# Supplementary Note: Single-residue edits to a helical minibinder against a flavodoxin-like domain

The target was a flavodoxin-like domain-containing protein from bacteria, and the binder was a 94-residue helical minibinder.

Target sequence: MAKELVLYFSVYGTSKIVAEEIAKQTGADIREIEPVIPYDSNRDHYNALTRLAKKEHDEDQRPAIKNRIDITAYDRIYLGYSMWWYTFPMIIYTLFEQYDFSGKTIIPFNTHMCSKDGGTYKTIRELAPGQGCSKVCPSQCETRRTIPRRQ

Starting binder sequence: NPGVERLMKLLEKYKFDPEKILKVIDFAEKLMNGDPEMKEKVKNYPQAYKIAKGYRKAIKEALAEGDEDLAKQASHGFAEDLGQMMFYLFYILQ

Computed backbone of the complex, before any changes:
């Protein structure tokens, strides 16, 4: 029986809501990736956030994770993140460098708008050598005609 | 919901077009304030209105500064944030 974890990074709370529902439906444990230096969660300051995100990316930074995340017990990990500058936030690089994802199935959930993943799934497979990630687009537009017709 | 279906298509189509996304924000607010099913779904999720408000501000500011890349990033951010919220409300949450 696969032991499952939902692991997510969310500044504005939207990915958190999706993460909580995945955990409820699957019975998985759930953990937030908490940055040491918090990001400004006020959407009125979105441009300041994205300028910081660009600097982090351009300088190849590794923002620190505040909390201890024990992934050793889990076989399957749902990984939630928002897209920052068309790729995942740099704290996700910190996550993969700090924890050993070898042998685990990683199921990213970064968007449900049928946006291309920006190459993030390939990057995840490179950072978590071993099993690589299985793509499950929970509720995602890769099921394309996904907006169901209600009776 | 036909309005939500149209909204999702517009988000995907215009996610990198800040001028068009501003009009999509207006459409989304019209649905949130006028469509009975949408009103019921967002009743307990004020985040939907915060998404519309915050990204409109971000896009308008970036356009006023002439920062095309920042405006496109904000446009994409809106599409992803609102799209994820709408998908949760209409296709995940019973």
């Amino acid at each position: 029986m696969a032991k499952e974890l939902v692991l997510y990074f969310s500044v504005y709370g939207t990915s958190k809501i999706v993460a909580e529902e995945i955990a409820k439906q699957t019975g998985a444990d759930i953990r937030e990736i908490e940055p040491v230096i918090p990001y400004d969660s006020n959407r009125d300051h979105y441009n300041a956030l994205t300028r910081l995100a660009k600097k982090e990316h351009d300088e190849d930074q590794r923002p620190a994770i505040k909390n201890r995340i024990d992934i050793t017990a889990y076989d399957r990990i749902y990984l939630g993140y928002s897209m920052w500058w068309y790729t995942f936030p740099m704290i996700i690089y910190t996550l993969f460098e700090q924890y050993d994802f070898s042998g685990k199935t990683i199921i990213p959930f970064n968007t449900h708008m049928c946006s291309k993943d920006g190459g993030t799934y390939k990057t995840i497979r490179e950072l978590a050598p071993g099993q690589g990630c299985s793509k499950v687009c929970p509720s995602q537009c890769e099921t394309r005609r996904t907006i169901p017709r209600r009776q | 919901n036909p309005g939500v279906e149209r909204l999702m298509k517009l988000l995907e189509k215009y996610k990198f077009d800040p001028e068009k996304i501003l009009k999509v924000i207006d459409f989304a607010e019209k649905l949130m304030n006028g469509d009975p099913e949408m009103k019921e779904k967002v009743k307990n999720y004020p985040q939907a209105y915060k998404i519309a408000k915050g990204y409109r501000k971000a896009i308008k500011e970036a356009l006023a500064e002439g920062d095309e890349d920042l405006a496109k990033q904000a446009s994409h951010g809106f599409a992803e944030d609102l799209g994820q919220m709408m998908f949760y409300l209409f296709y995940i949450l019973q």

All structures and outcomes in this note were computed, not measured, so the effects on binding are model predictions and experiments might show something different.

The site on the target combined a helix (Thr14 to Gln25), a segment rich in polar and charged residues (Arg43 to Arg51), an aromatic loop (Met83 to Tyr86) and a further loop (Phe109 to Lys116). Ile17 and Val18 offered greasy surface, Trp84, Trp85, Tyr46 and Tyr86 offered rings, and Arg43, Arg51, Asp44 and Glu21 offered charge. The binder met this surface mainly with its helices 4 and 5. Each design below carried one edit and was compared with the incumbent, the best design up to that point.

## 1. Lys72 to Tyr

In the Lys72 to Tyr variant, the interaction with the target was predicted to be weakened, and the starting design remained the incumbent. Residue 72, on helix 5, only grazed the target's Tyr86 before and after. The binder's modelled position shifted, however. Phe16 lost its packing against Tyr86, Gln73 its hydrogen bond to Tyr46, and Met85 its contact with Thr14, while Leu70 gained Thr50. The bulkier ring may have fitted poorly at this edge, making the loss indirect.

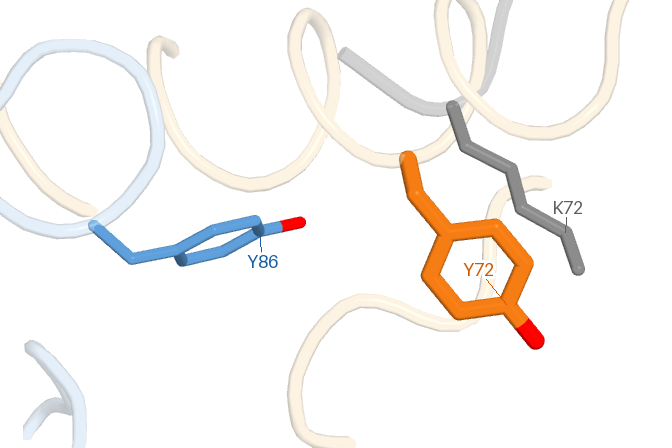
Close-up of Lys72 to Tyr near the target's Tyr86, with the old side chain in gray, the new one in orange and the target's residue in blue. Here and below, any dashes link polar atoms that lie close in one sampled model; the discussion ignores those that don't recur across predictions.

## 2. Glu65 to Ala

With Glu65 to Ala in place, the binder was predicted to bind the target about as before, and the incumbent stood. Glu65, on helix 4, had formed a salt bridge with the target's Arg51; Ala65 made no steady contact. Met85 also lost its packing against Thr14. The salt bridge was probably worth little overall, perhaps because pairing the two charges also meant stripping water from them.

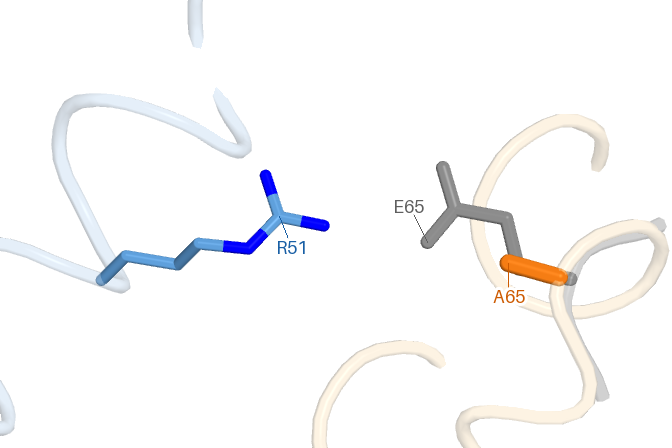
Close-up of Glu65 to Ala, with the target's Arg51.

## 3. Glu5 to Gln

Where Glu5 was changed to Gln, this binder's predicted affinity was preserved, and the incumbent was kept. Residue 5, on helix 1, had no steady contact with the target in either form. Swapping an acid for its neutral, similarly sized amide away from the interface would be expected to change little.

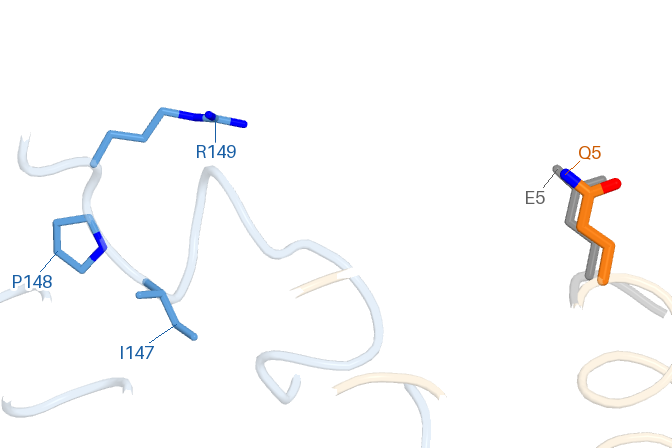
Close-up of Glu5 to Gln, with the target's Ile147, Pro148 and Arg149.

## 4. Gln84 to Leu

The Gln84 to Leu variant's affinity for the target was estimated to be higher than that of the incumbent, and it became the new incumbent. Gln84, on helix 5, had packed against the target's Thr14 and Val18 and hydrogen-bonded to Ser15. Leu84 kept the packing and gave up the hydrogen bond. Elsewhere, the binder's Asp67 gained a salt bridge with Arg51, and Met8 lost Met113. A nonpolar side chain probably suited the surface beside Val18 better than an amide did.

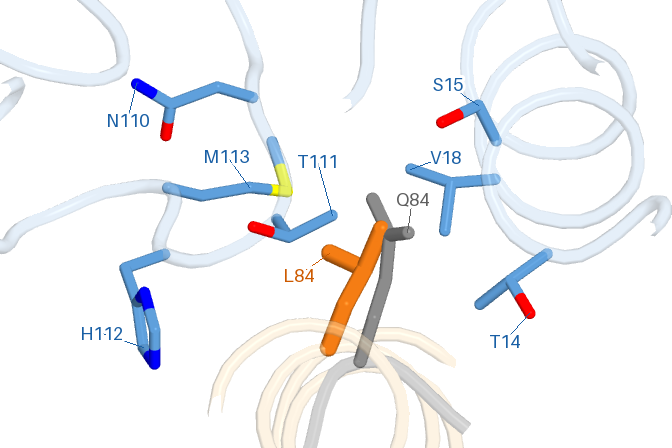
Close-up of Gln84 to Leu, with the target's Thr14, Ser15, Val18, Asn110, Thr111, His112 and Met113.

## 5. Lys57 to Met

Record for Lys57 to Met. Predicted outcome: loss of affinity; the Leu84 design stayed the incumbent. Lys57, on helix 4, had packed against the target's Asp44 and hydrogen-bonded to its backbone. Met57 hardly reached that residue. Ile51 gained contact with Arg43, but the salt bridge between Asp67 and Arg51 was lost, and Gln73's backbone hydrogen bond moved from Tyr86 to Tyr46. The likeliest reason is that neutral Met could not replace a positive charge beside an acidic residue.

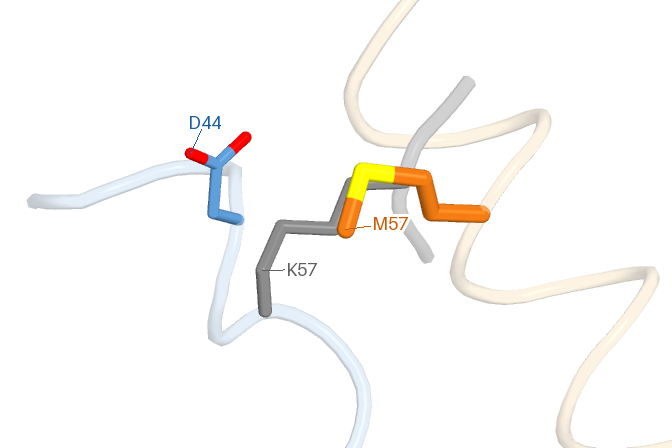
Close-up of Lys57 to Met, with the target's Asp44.

## 6. Tyr55 to Glu

In the Tyr55 to Glu variant, the interaction with the target was predicted to be weakened, and the edit was not carried forward. Tyr55, on helix 4, had packed against the target's Tyr46. Glu55 still touched Tyr46 and added a salt bridge with Arg43. Leu70 gained Thr50, but Gln73 lost its hydrogen bonds to Tyr46 and Tyr86. The new charge pair apparently did not repay the loss of an aromatic ring facing Tyr46.

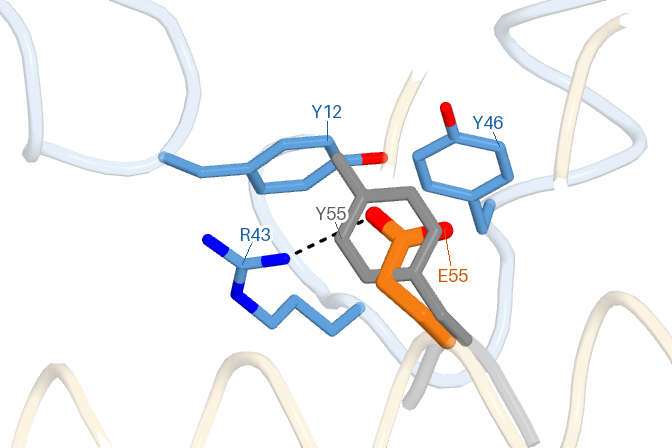
Close-up of Tyr55 to Glu, with the target's Tyr12, Arg43 and Tyr46.

## 7. Glu65 to Lys

With Glu65 to Lys in place, the binder was predicted to bind the target less readily, and the incumbent was unchanged. The edit replaced the salt bridge to the target's Arg51 with a second positive charge close to it. Phe87 gained contact with Gln140, and Leu93 with Glu21, without rescuing the prediction. Since Ala had been tolerated here, repulsion between like charges is a more plausible cause than the missing salt bridge.

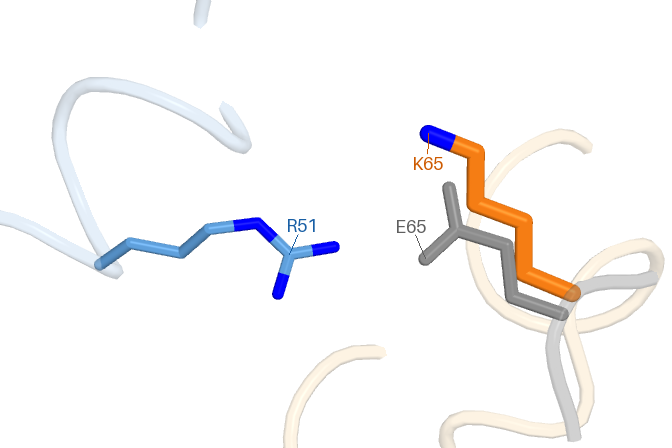
Close-up of Glu65 to Lys, with the target's Arg51.

## 8. Tyr45 to Glu

Where Tyr45 was changed to Glu, this binder's predicted affinity climbed, and the edit was carried forward, joining Leu84 in the incumbent. Residue 45 sits in a loop before helix 4 and made only a marginal contact with the target's Ile17, as Tyr and as Glu alike. The one listed gain was a hydrogen bond from the binder's Gln47 to Arg43. The direct contacts therefore do not explain the improvement.

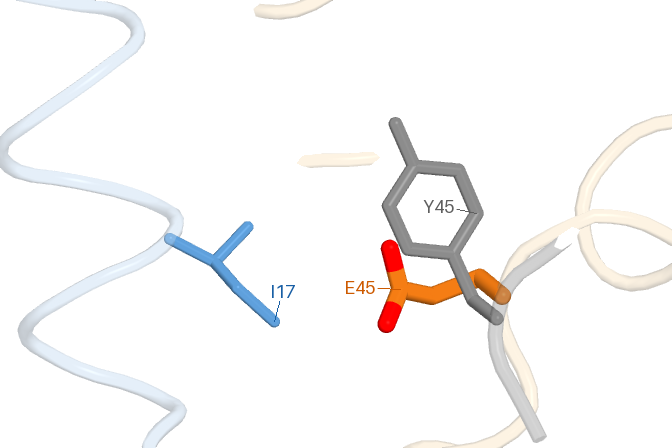
Close-up of Tyr45 to Glu, with the target's Ile17.

## 9. Tyr91 to Ile

The Tyr91 to Ile variant's affinity for the target was estimated to be close to that of the incumbent, which was retained. Residue 91, near the end of helix 5, made no steady contact with the target in either form. With no contact to lose, exchanging an aromatic side chain for a smaller aliphatic one had little visible consequence.

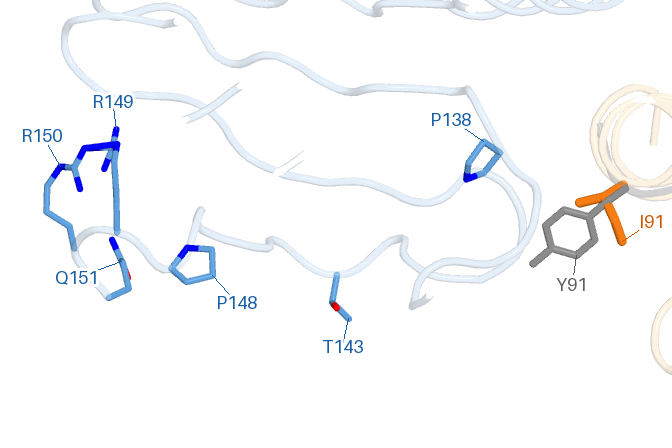
Close-up of Tyr91 to Ile, with the target's Pro138, Thr143, Pro148, Arg149, Arg150 and Gln151.

## 10. Asp67 to Ser

Record for Asp67 to Ser. Predicted outcome: no change in affinity, so the incumbent stood. Asp67, in the loop between helices 4 and 5, had formed a salt bridge with the target's Arg51, and Ser67 made no steady contact. Lys57 also lost its hydrogen bond to the backbone of Asp44, and Leu70 its packing on Asn47. Glu65 still paired with Arg51, which may be why losing a second acid there cost so little.

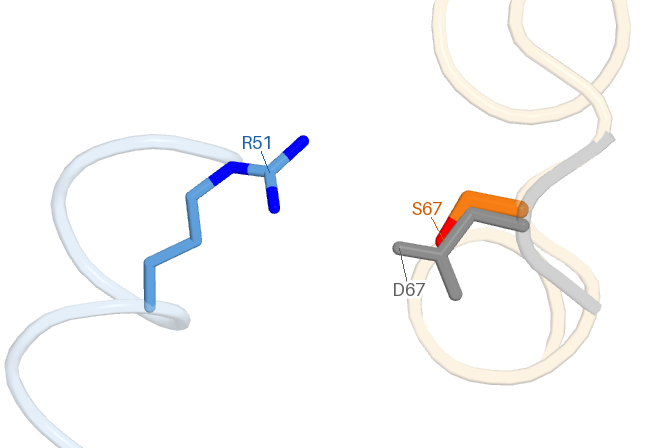
Close-up of Asp67 to Ser, with the target's Arg51.

## 11. Asp69 to Phe

In the Asp69 to Phe variant, the interaction with the target was predicted to be weakened, and the incumbent was kept. Asp69, at the start of helix 5, had packed against the target's Trp85; Phe69 met it only marginally. Leu70 also left Trp85 for Thr50, Gln47 lost Ile17, and Asp67 lost Arg51. New hydrogen bonds from Gln73 to Tyr46 and from Glu80 to the backbone of Met83 did not compensate. Phe was probably too bulky for the space Asp had occupied.

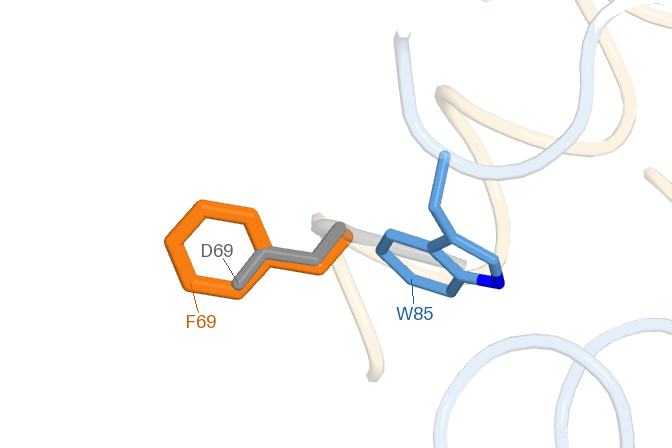
Close-up of Asp69 to Phe, with the target's Trp85.

## 12. Met85 to Gln

With Met85 to Gln in place, the binder was predicted to bind the target far less readily, and the incumbent was unchanged. Met85, on helix 5, had packed against the target's Thr14; Gln85 made only slight contact with Thr14 and Ile17. Met8 lost His112, Leu70 lost Trp85, and Gln73 lost its backbone hydrogen bond to Tyr86. A polar amide probably suited this partly greasy spot poorly, though the lost Thr14 contact alone does not explain so large a drop: the Glu65 to Ala design had lost it too, without penalty.

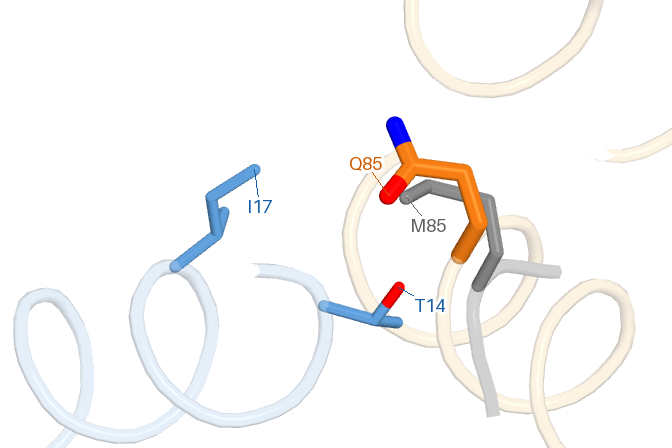
Close-up of Met85 to Gln, with the target's Thr14 and Ile17.

## 13. Tyr55 to Glu, in the newer incumbent

Where Tyr55 was changed to Glu again, now alongside Leu84 and Glu45, this binder's predicted affinity slipped, and the edit was set aside. Glu55 again formed a salt bridge with the target's Arg43 and kept some packing on Tyr46. Lys57 lost its packing on Asp44, Leu70 lost Trp85, and Gln73 lost its hydrogen bond to Tyr46. The repeated result supports the earlier inference that an aromatic ring is worth more here than an added charge pair.

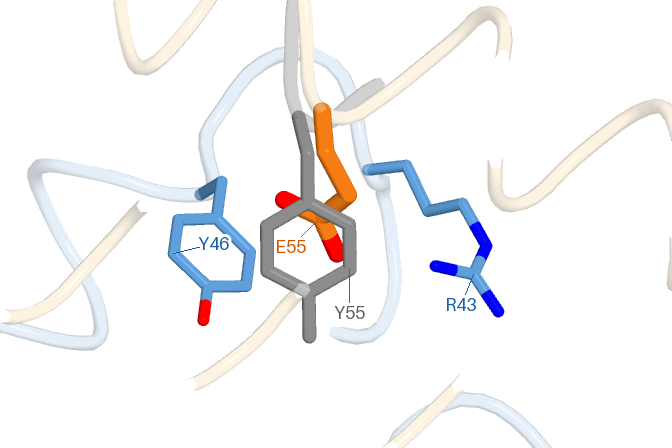
Close-up of Tyr55 to Glu in the newer incumbent, with the target's Arg43 and Tyr46.

## 14. Asp81 to Glu

The Asp81 to Glu variant's affinity for the target was estimated to be higher than that of the incumbent, and it took over that place. Asp81, on helix 5, had hydrogen-bonded to the target's Thr14 and formed a salt bridge with Arg43. Glu81 kept both and also packed against Thr14. Gln47 exchanged its hydrogen bond to Arg43 for one to Thr14, and Met85 gained Ile17. The longer side chain, with the same charge, probably filled the space better.

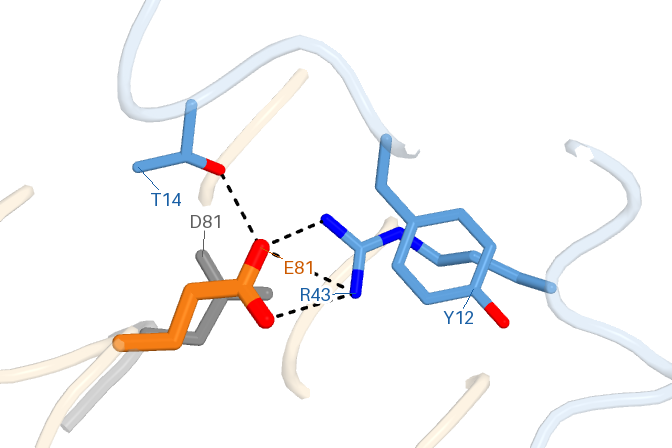
Close-up of Asp81 to Glu, with the target's Tyr12, Thr14 and Arg43.

## 15. Lys50 to Asn

Record for Lys50 to Asn. Predicted outcome: no change in affinity; the incumbent remained. Residue 50, on helix 4, lay at the margin of the target's Arg43 and made only slight contact with it in either form. Removing a positive charge near an arginine might have been expected to help, but the contact was probably too slight to matter.

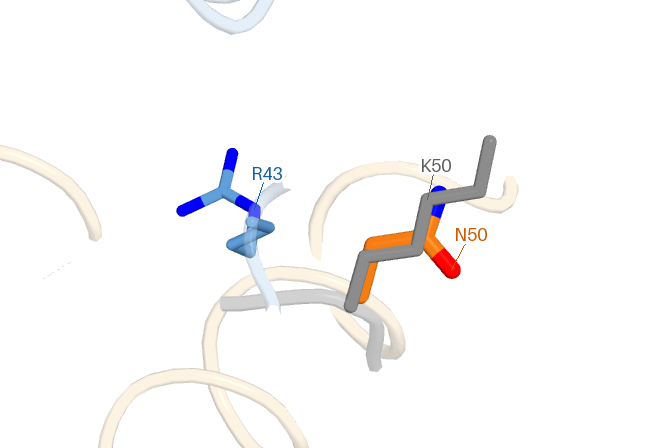
Close-up of Lys50 to Asn, with the target's Arg43.

## 16. Glu65 to Gln

In the Glu65 to Gln variant, the interaction with the target was predicted to be preserved, and the edit was not adopted. The salt bridge to the target's Arg51 became a hydrogen bond. Together with the Ala and Lys designs, this suggests that position 65 tolerates neutral side chains but not a positive one.

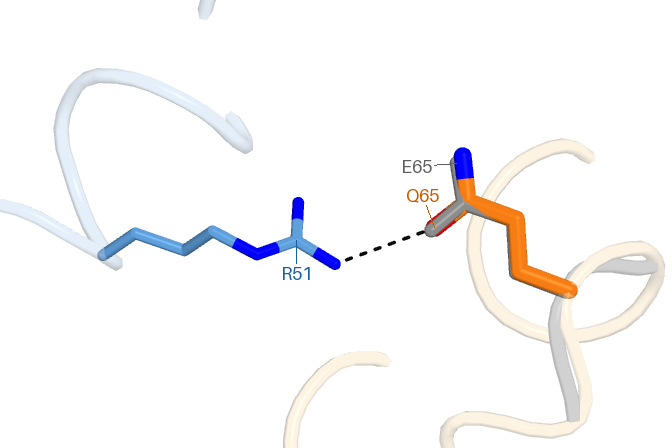
Close-up of Glu65 to Gln, with the target's Arg51.

## Final design

The best design overall was the one from the fourteenth trial, carrying Tyr45 to Glu, Asp81 to Glu and Gln84 to Leu. It was predicted to bind far better than the starting design, and its modelled interface was a confident one.

Final binder sequence: NPGVERLMKLLEKYKFDPEKILKVIDFAEKLMNGDPEMKEKVKNEPQAYKIAKGYRKAIKEALAEGDEDLAKQASHGFAEELGLMMFYLFYILQ

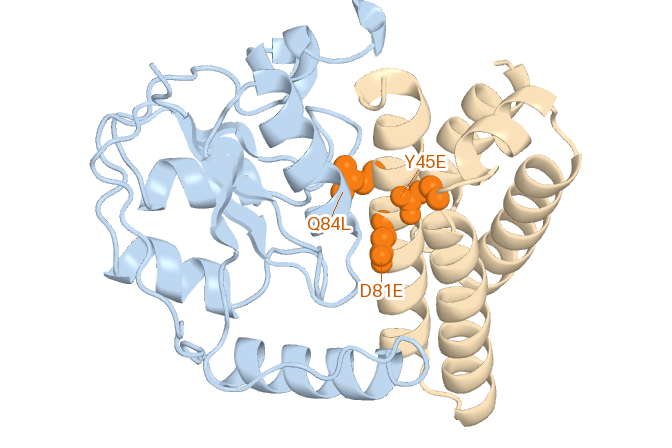
The whole final complex, with the target in pale blue, the binder in pale orange and the side chains that differ from the start as orange spheres.

## What this target wants from a binder

The predictions favor a binder whose helix 5 lies along the target's Thr14 to Gln25 helix. Nonpolar side chains suit positions 84 and 85, near Thr14, Ile17 and Val18: Leu improved on Gln at 84, and Gln was much worse than Met at 85. Position 81 favors an acid that reaches both Thr14 and Arg43, with Glu preferred over Asp.

On helix 4, position 55 favors an aromatic ring against Tyr46, and position 57 a positive charge beside Asp44. Near Arg51, a positive charge at 65 is best avoided, whereas acids at 65 and 67 appear individually dispensable; removing both was never tested. A large aromatic at 69, beside Trp85, or at 72, near Tyr86, was also unfavorable. Glu at 45 was favored for reasons the contacts leave open. Finally, a new salt bridge is not a gain in itself if it costs a well-placed ring.